# Substitutions in a minibinder against a Bacillales signal peptidase I

A proline, set in a strand between a leucine and a serine, marked the site examined on signal peptidase I from Bacillales, an enzyme that removes signal peptides from exported proteins.

Target sequence: MHDLTQVMSAVIQRTGKIELPSAGISMYPLIKEGNVSTFLSMQREELKLGDICLFVTDQGALIGHRLYAVKQDGSKELFIFKGDTCYEPDDPVPFTSILGRWSGVRRNNHFQAANHWRSMLLAVLALRVPKWHKVIRWCAVKNERSM

Starting minibinder, 94 residues: MSEEERERRRLEREGLIFTKEQRKFLKKSFLQAYGDVADDREEKEEIFDRLIEEIQEKGELRLPGAMSFSNVGNFLKLAIKFAEEVKREREEAR

Predicted structure:
């Protein structure tokens, strides 16, 4: 029996990447509904605070959120993710639940890489500006309603 | 608009059949994950079409809105047994 983690890991290992469409507003404005994100395989040593990763929760949900903290629980590391528009962090996950690291987003025919200055600025704002999540959530909700 | 087109749009809105755009993305994902079901691209696409028809007929996956990470993941999970069976059939045919 294959679970979601095994299936998705196999896809990334086979090609080195996976492309996934986004729904919802959790990573607004960097990643908007309908955009297509690319996630790449990575080693633990490459992962840094502010990176966006694709991971599987204990409940089997597939989530792409930003890494805010890494904590030690005995001999094991636990990774704490949160959506940019969210107040509450996700439940911590081990590295084995992390499938890949976000390399960029395609909006129509335009690709914005993770190392683009706009992407990096949003990472800094998300990590270091208190209440930034409230501002962008308000914008995201307002934009969704105007559609 | 014809009554047939109106019914198709209704089924798509309810997520019972996949839109052309949804099928395009699901196909890309299937070929990435299970490209070893056949050697020839046209055969791979026929196999994908069989899978999609079966999923829609059985109602195993509903896509009433925008594609999401979970939608693709759920599709690939449903495809596991199908892809394994196709590969087994090819091994037996050798």
């Amino acid at each position: 029996m294959h679970d979601l983690t095994q299936v998705m890991s196999a896809v990334i290992q086979r090609t080195g990447k996976i492309e996934l469409p986004s729904a919802g507003i959790s990573m607004y404005p960097l990643i908007k509904e309908g955009n297509v994100s690319t996630f790449l395989s990575m080693q633990r040593e490459e992962l840094k605070l502010g990176d966006i990763c694709l991971f599987v929760t204990d409940q089997g949900a597939l989530i792409g959120h930003r890494l805010y903290a890494v904590k030690q629980d005995g001999s094991k590391e636990l990774f704490i993710f949160k959506g940019d528009t969210c107040y509450e962090p996700d439940d911590p996950v081990p590295f084995t639940s992390i499938l890949g690291r976000w390399s960029g987003v395609r909006r129509n025919n335009h690709f914005q890489a993770a190392n683009h200055w706009r992407s990096m600025l949003l990472a800094v704002l998300a990590l270091r500006v208190p209440k930034w999540h409230k501002v962008i959530r308000w914008c995201a909700v307002k934009n969704e309603r105007s559609m | 608009m014809s009554e047939e087109e109106r019914e198709r749009r209704r089924l798509e809105r309810e997520g019972l059949i996949f839109t052309k755009e949804q099928r395009k993305f699901l196909k890309k994902s299937f070929l990435q994950a299970y490209g070893d079901v056949a050697d020839d691209r046209e055969e791979k696409e026929e196999i994908f079409d069989r899978l999609i028809e079966e999923i829609q007929e059985k109602g195993e996956l509903r896509l009433p809105g925008a594609m999401s990470f979970s939608n693709v993941g759920n599709f690939l999970k449903l495809a596991i047994k199908f892809a394994e069976e196709v590969k087994r059939e090819r091994e037996e045919a050798r």

All structures and binding effects described here, however reasonable they seem, were computed and not measured. Each step made one substitution in the template, meaning the best binder so far, and was compared with it.

## Serine 68 to isoleucine

Binder serine 68, in a loop, was changed to isoleucine. Its contacts were unknown, because the starting design could not be placed reliably on the target. Predicted affinity fell. The variant's placement was also uncertain, leaving the loss unexplained.

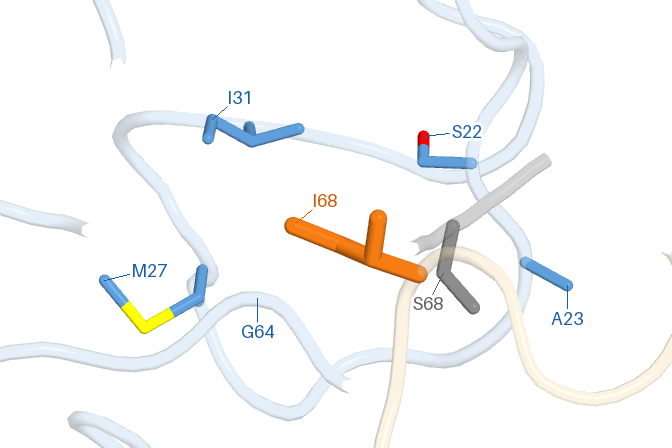
Serine 68 to isoleucine, with the old binder overlaid on the new pose, the old side chain gray, the new one orange, and target residues including Ser22, Ala23 and Met27 blue. Throughout, dashed lines are the polar contacts of just the one model drawn; the text counts only contacts that most of the models share.

## Lysine 28 to arginine

Lysine 28, in binder helix 2 and without assignable contacts, was changed to arginine. Predicted affinity held about level. Exchanging one positive side chain for another left the binding mode unresolved.

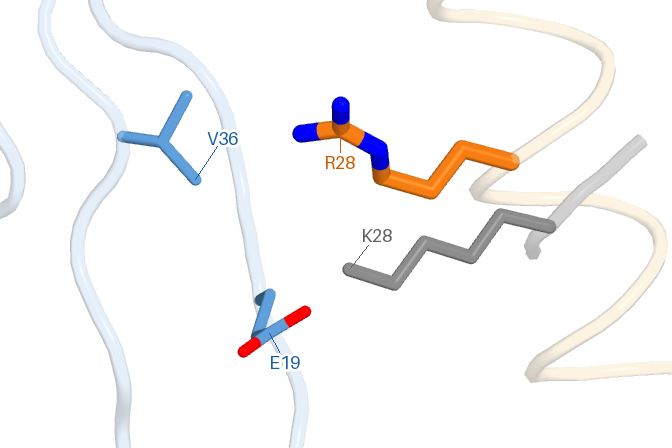
Lysine 28 to arginine, with target Glu19 and Val36.

## Leucine 76 to glutamate

In binder helix 4, leucine 76, whose partners were likewise unknown, was changed to glutamate. A fall in predicted affinity followed. A charge may have disturbed hydrophobic packing, but no dependable complex was available to support this.

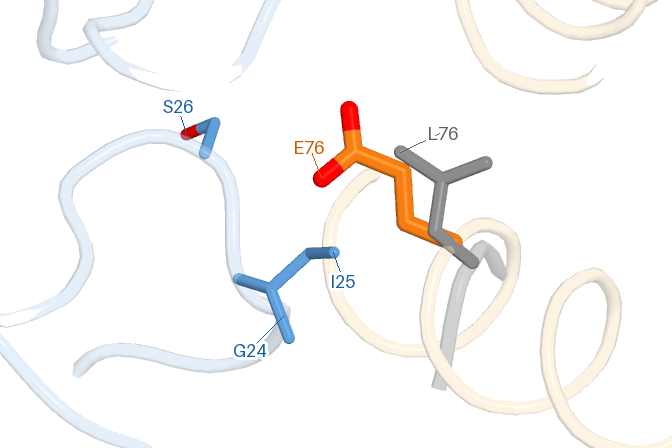
Leucine 76 to glutamate, with the old binder overlaid on the new pose, beside target Gly24, Ile25 and Ser26.

## Alanine 33 to leucine

This step changed alanine 33 to leucine in binder helix 2, again with no known contacts. Predicted affinity was essentially unchanged, and the added bulk did not settle the binder's position.

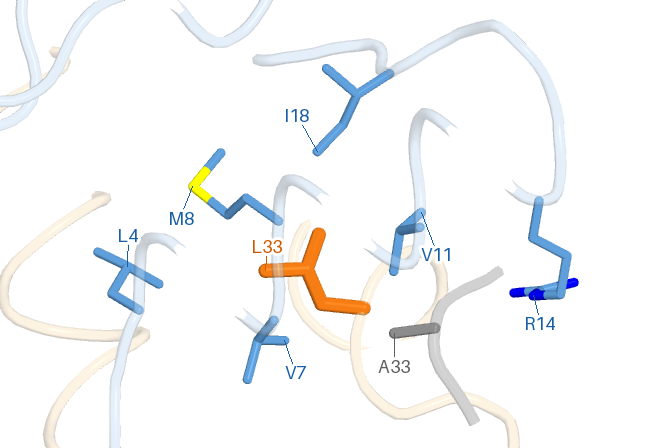
Alanine 33 to leucine, with target residues including Val7, Val11 and Arg14.

## Serine 70 to glutamine

Serine 70, in binder helix 4 and without established partners, was changed to glutamine. Predicted affinity rose sharply, and the variant became the template. The binder now took a well-defined position, with its Gln70 hydrogen-bonded to the backbone of target Gly60 and Leu62 and resting against Ala61. The longer side chain probably let its amide reach strand backbone groups that serine could not.

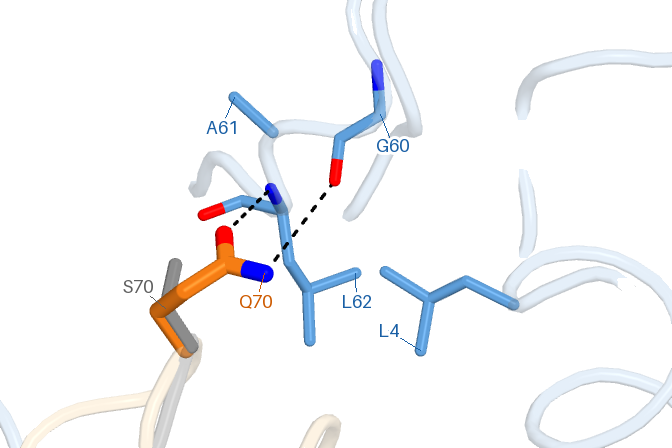
Serine 70 to glutamine, with target Leu4, Gly60, Ala61 and Leu62.

## Lysine 28 to histidine

Binder lysine 28, which formed a salt bridge with target Glu19, was changed to histidine. Predicted affinity scarcely moved, and lysine was kept. Histidine made a hydrogen bond to the same glutamate, while binder Gln32 lost one to target Thr15. The new polar contact may have stood in for the salt bridge.

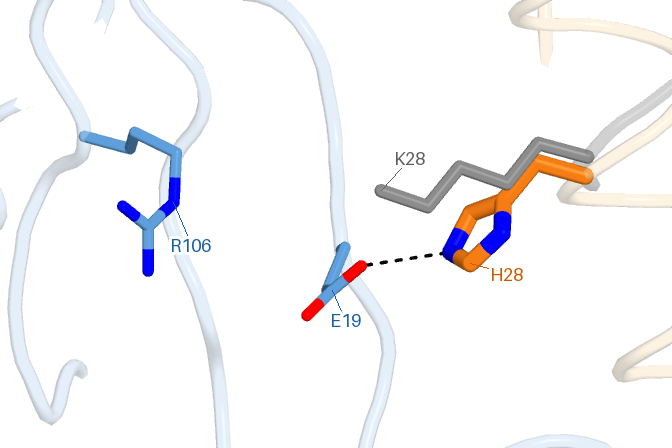
Lysine 28 to histidine, with target Glu19 and Arg106.

## Glutamine 70 to isoleucine

Binder glutamine 70, bonded to the backbone of target Gly60 and Leu62, was changed to isoleucine. Predicted affinity fell steeply. The complex was no longer well defined, plausibly because a branched hydrocarbon cannot supply those hydrogen bonds.

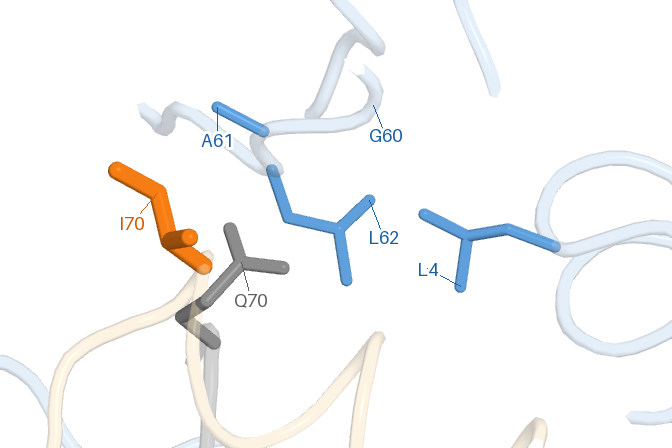
Glutamine 70 to isoleucine, with target Leu4, Gly60, Ala61 and Leu62.

## Glutamine 70 to leucine

The same glutamine, with its backbone bonds and its contact with target Ala61, was changed to leucine. There was a large fall in predicted affinity, and the binder's placement became uncertain. Leucine approaches glutamine in size, suggesting that the amide mattered more than bulk.

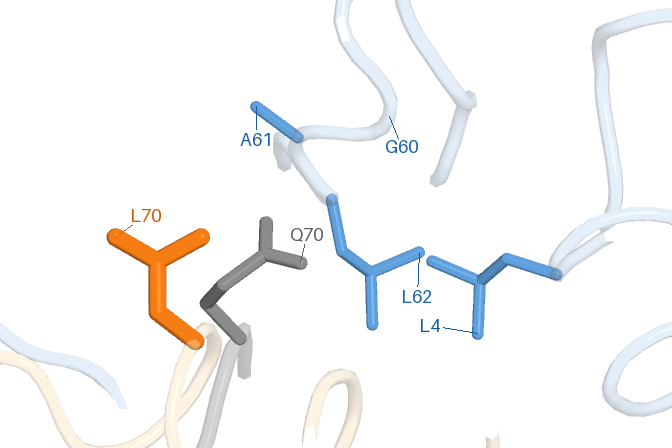
Glutamine 70 to leucine, with target Leu4, Gly60, Ala61 and Leu62.

## Methionine 67 to isoleucine

Methionine 67, a binder loop residue lying against target Pro21, was changed to isoleucine. Predicted affinity fell markedly, and no reliable binding mode remained. Branching next to the backbone may have suited the loop or the proline surface poorly.

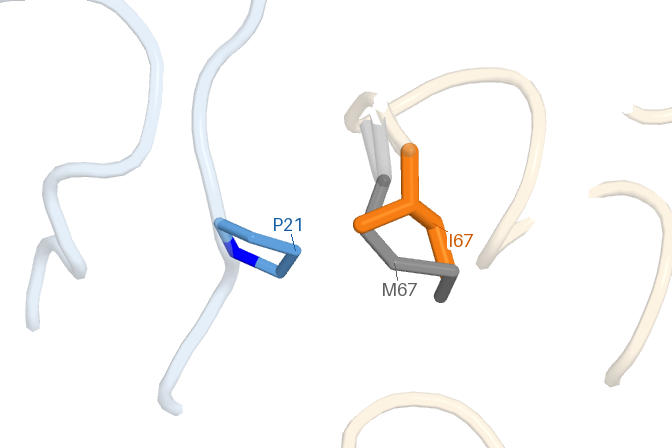
Methionine 67 to isoleucine, with target Pro21.

## Leucine 31 to phenylalanine

In binder helix 2, leucine 31, which only grazed target Arg14, was changed to phenylalanine. Predicted affinity stayed near the template's. The ring found no stable partner, and binder Gln32 lost hydrogen bonds to target Arg14 and Thr15, implying that these contributed little.

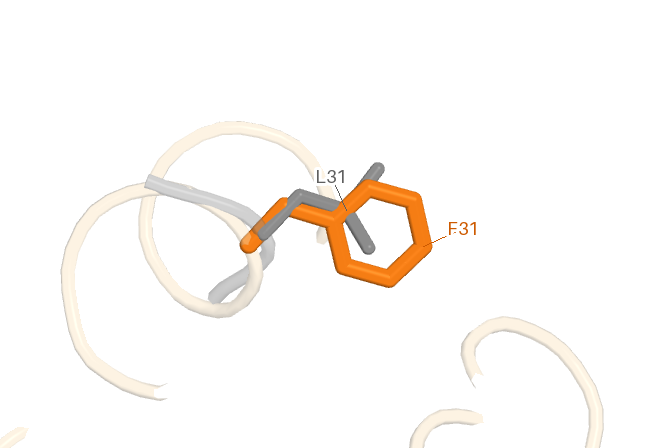
Leucine 31 to phenylalanine, with no target residue close enough to be drawn.

## Isoleucine 80 to aspartate

Isoleucine 80, in binder helix 4 against target His2, was changed to aspartate. Predicted affinity rose greatly, and the substitution joined Gln70 in the template. Aspartate hydrogen-bonded to target His2 and contacted Val7. Elsewhere, binder Phe25 gained contact with target Leu20, while binder Gln32 lost its bonds to target Arg14 and Thr15. A carboxylate probably complemented the polar histidine ring better than a hydrocarbon did.

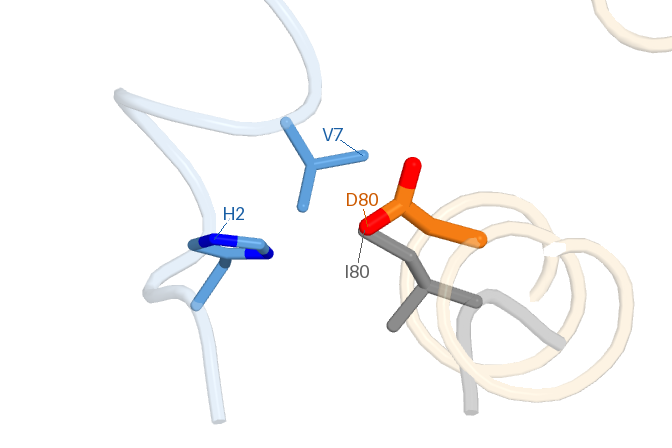
Isoleucine 80 to aspartate, with target His2 and Val7.

## Arginine 41 to leucine

Arginine 41, in binder helix 3 with no persistent target contact, was changed to leucine. No appreciable change in predicted affinity resulted. Leucine also found no partner, consistent with a position outside the interface.

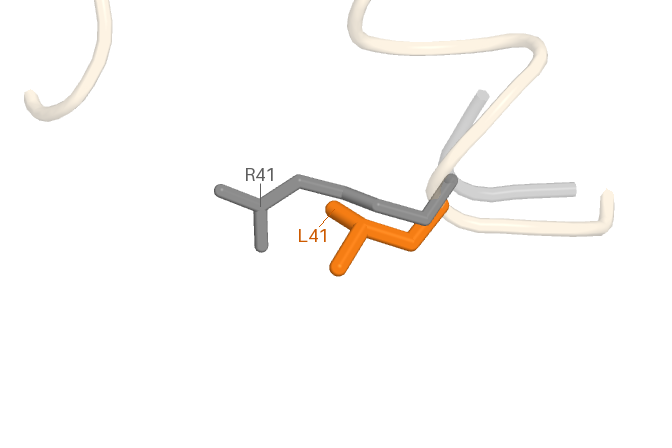
Arginine 41 to leucine, with no target residue near enough to be shown.

## Methionine 67 to leucine

Binder methionine 67, in contact with target Pro21, was changed to leucine. Predicted affinity remained similar, so methionine stayed. Leucine preserved the proline contact, although binder Ala66 lost touch with target Glu33. Leucine branches farther from the backbone than isoleucine, which may explain why it was tolerated, though the templates also differed.

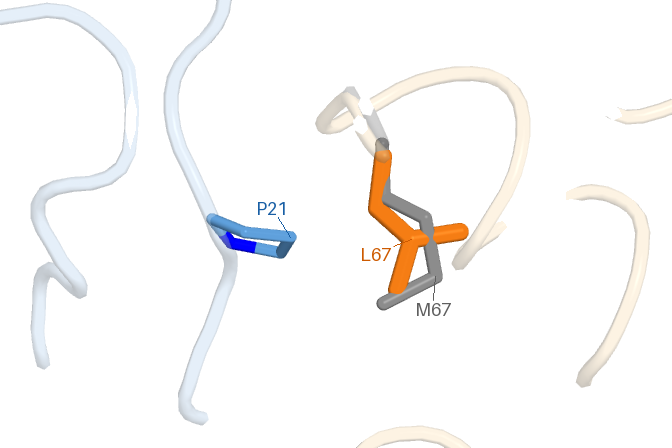
Methionine 67 to leucine, with target Pro21.

## Glycine 73 to alanine

Glycine 73, in binder helix 4, lightly brushed target Leu4, Met8 and Leu62 and was changed to alanine. Predicted affinity fell. Alanine packed against those residues, but binder Phe25 lost contact with target Leu20, as did binder Lys77 with target Val7. Even a methyl group may have wedged the helix away from the surface.

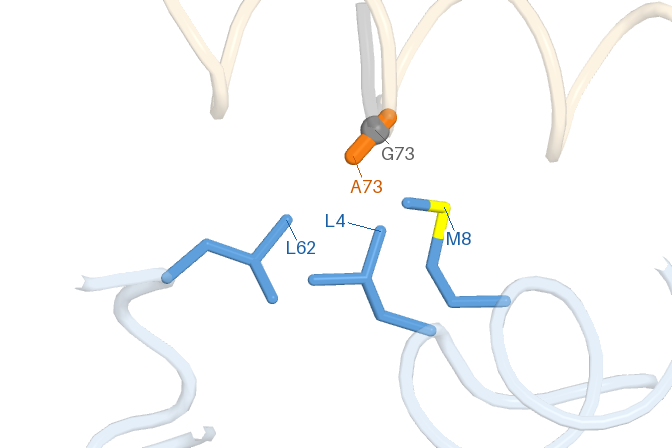
Glycine 73 to alanine, with target Leu4, Met8 and Leu62.

## Glutamine 70 to arginine

Binder glutamine 70, the hydrogen-bonding partner of target Gly60 and Leu62, was changed to arginine. Predicted affinity fell far below the template's. Arginine made only glancing contact with target Gly60 and Ala61. Polarity alone was apparently insufficient, since arginine is longer and lacks the amide's ability to both donate and accept hydrogen bonds.

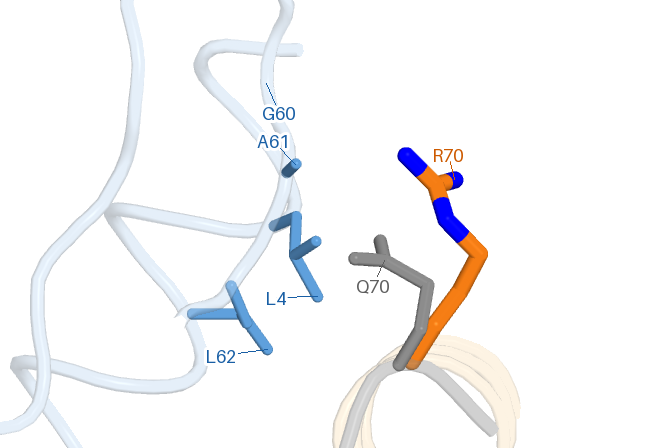
Glutamine 70 to arginine, with target Leu4, Gly60, Ala61 and Leu62.

## Lysine 77 to valine

In binder helix 4, lysine 77 lay against target Leu4 and Val7 and was changed to valine. Predicted affinity rose, and valine was carried forward. It touched the same residues, so new partners did not explain the gain. A compact, uncharged side chain probably suited this hydrophobic patch better.

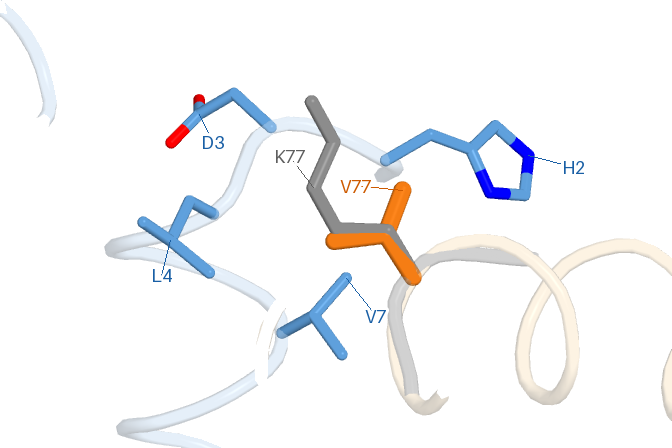
Lysine 77 to valine, with target His2, Asp3, Leu4 and Val7.

## Alanine 66 to arginine

Alanine 66, a binder loop residue touching target Glu33, was changed to arginine. Predicted affinity was little altered, and alanine was retained. Arginine formed a salt bridge with target Glu33 and reached Gly34, but binder Met67 lost contact with target Pro21. Gain and loss may have cancelled.

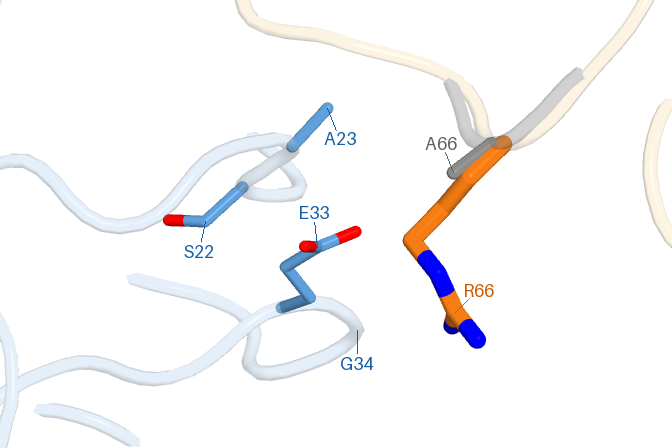
Alanine 66 to arginine, with target Ser22, Ala23, Glu33 and Gly34.

## Methionine 67 to leucine, alongside Val77

Binder methionine 67, still against target Pro21, was changed to leucine in the template carrying Val77. Predicted affinity held steady, and the substitution was not adopted. As before, leucine kept the proline contact while binder Ala66 parted from target Glu33, suggesting that the latter contact was minor.

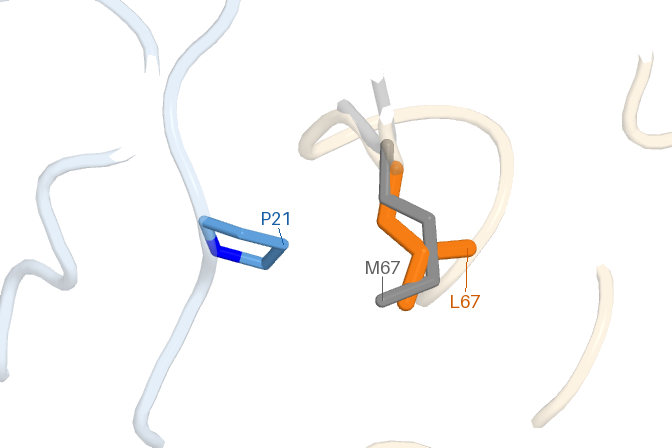
Methionine 67 to leucine, shown beside target Pro21.

## Serine 70 to glutamine, lysine 77 to valine and isoleucine 80 to aspartate

The best design combined these three substitutions, all in helix 4. Its predicted affinity was far above that of the start, and its interface was modelled with confidence.

Final sequence: MSEEERERRRLEREGLIFTKEQRKFLKKSFLQAYGDVADDREEKEEIFDRLIEEIQEKGELRLPGAMSFQNVGNFLVLADKFAEEVKREREEAR

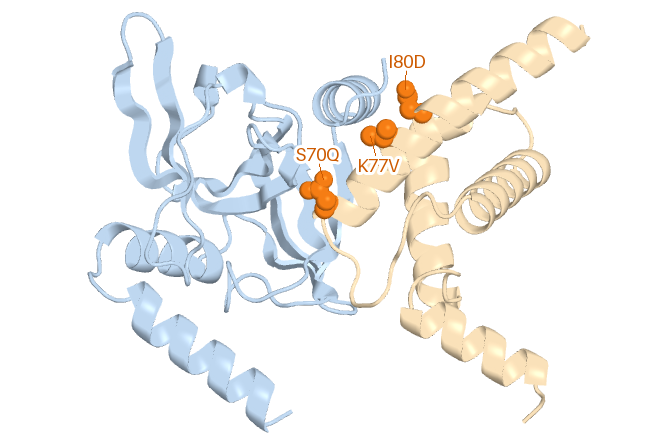
The whole final complex, with the target pale blue, the binder pale orange and the side chains that differ from the start as orange spheres.

The predictions favored a binder whose helix 4 engaged both the target's strands and its N-terminal helix. Binder Phe69 sat among target Leu20, Pro21, Ser22, Phe39, Leu54, Leu62, Ile63 and Gly64, and shared a backbone hydrogen bond with Pro21. Binder Phe25 and Val72 also covered target Leu20 and Pro21, binder Tyr34 met target Val11, and binder Lys81 and Glu84 contacted target His2. None of these binder positions was varied, so their roles were inferred from the model alone.

Among the binder positions tested, the predictions favored glutamine at 70 for the target's strand backbone, aspartate at 80 for target His2, compact hydrophobic valine at 77, glycine at 73, and methionine or leucine at 67 against target Pro21. The substitutions tried at 28, 31, 33, 41 and 66 made little difference. The predictions disfavored serine, isoleucine, leucine or arginine at 70, β-branched isoleucine at 67 and added bulk at 73, as well as isoleucine at 68 and glutamate at 76, although those two were assessed without a reliable complex.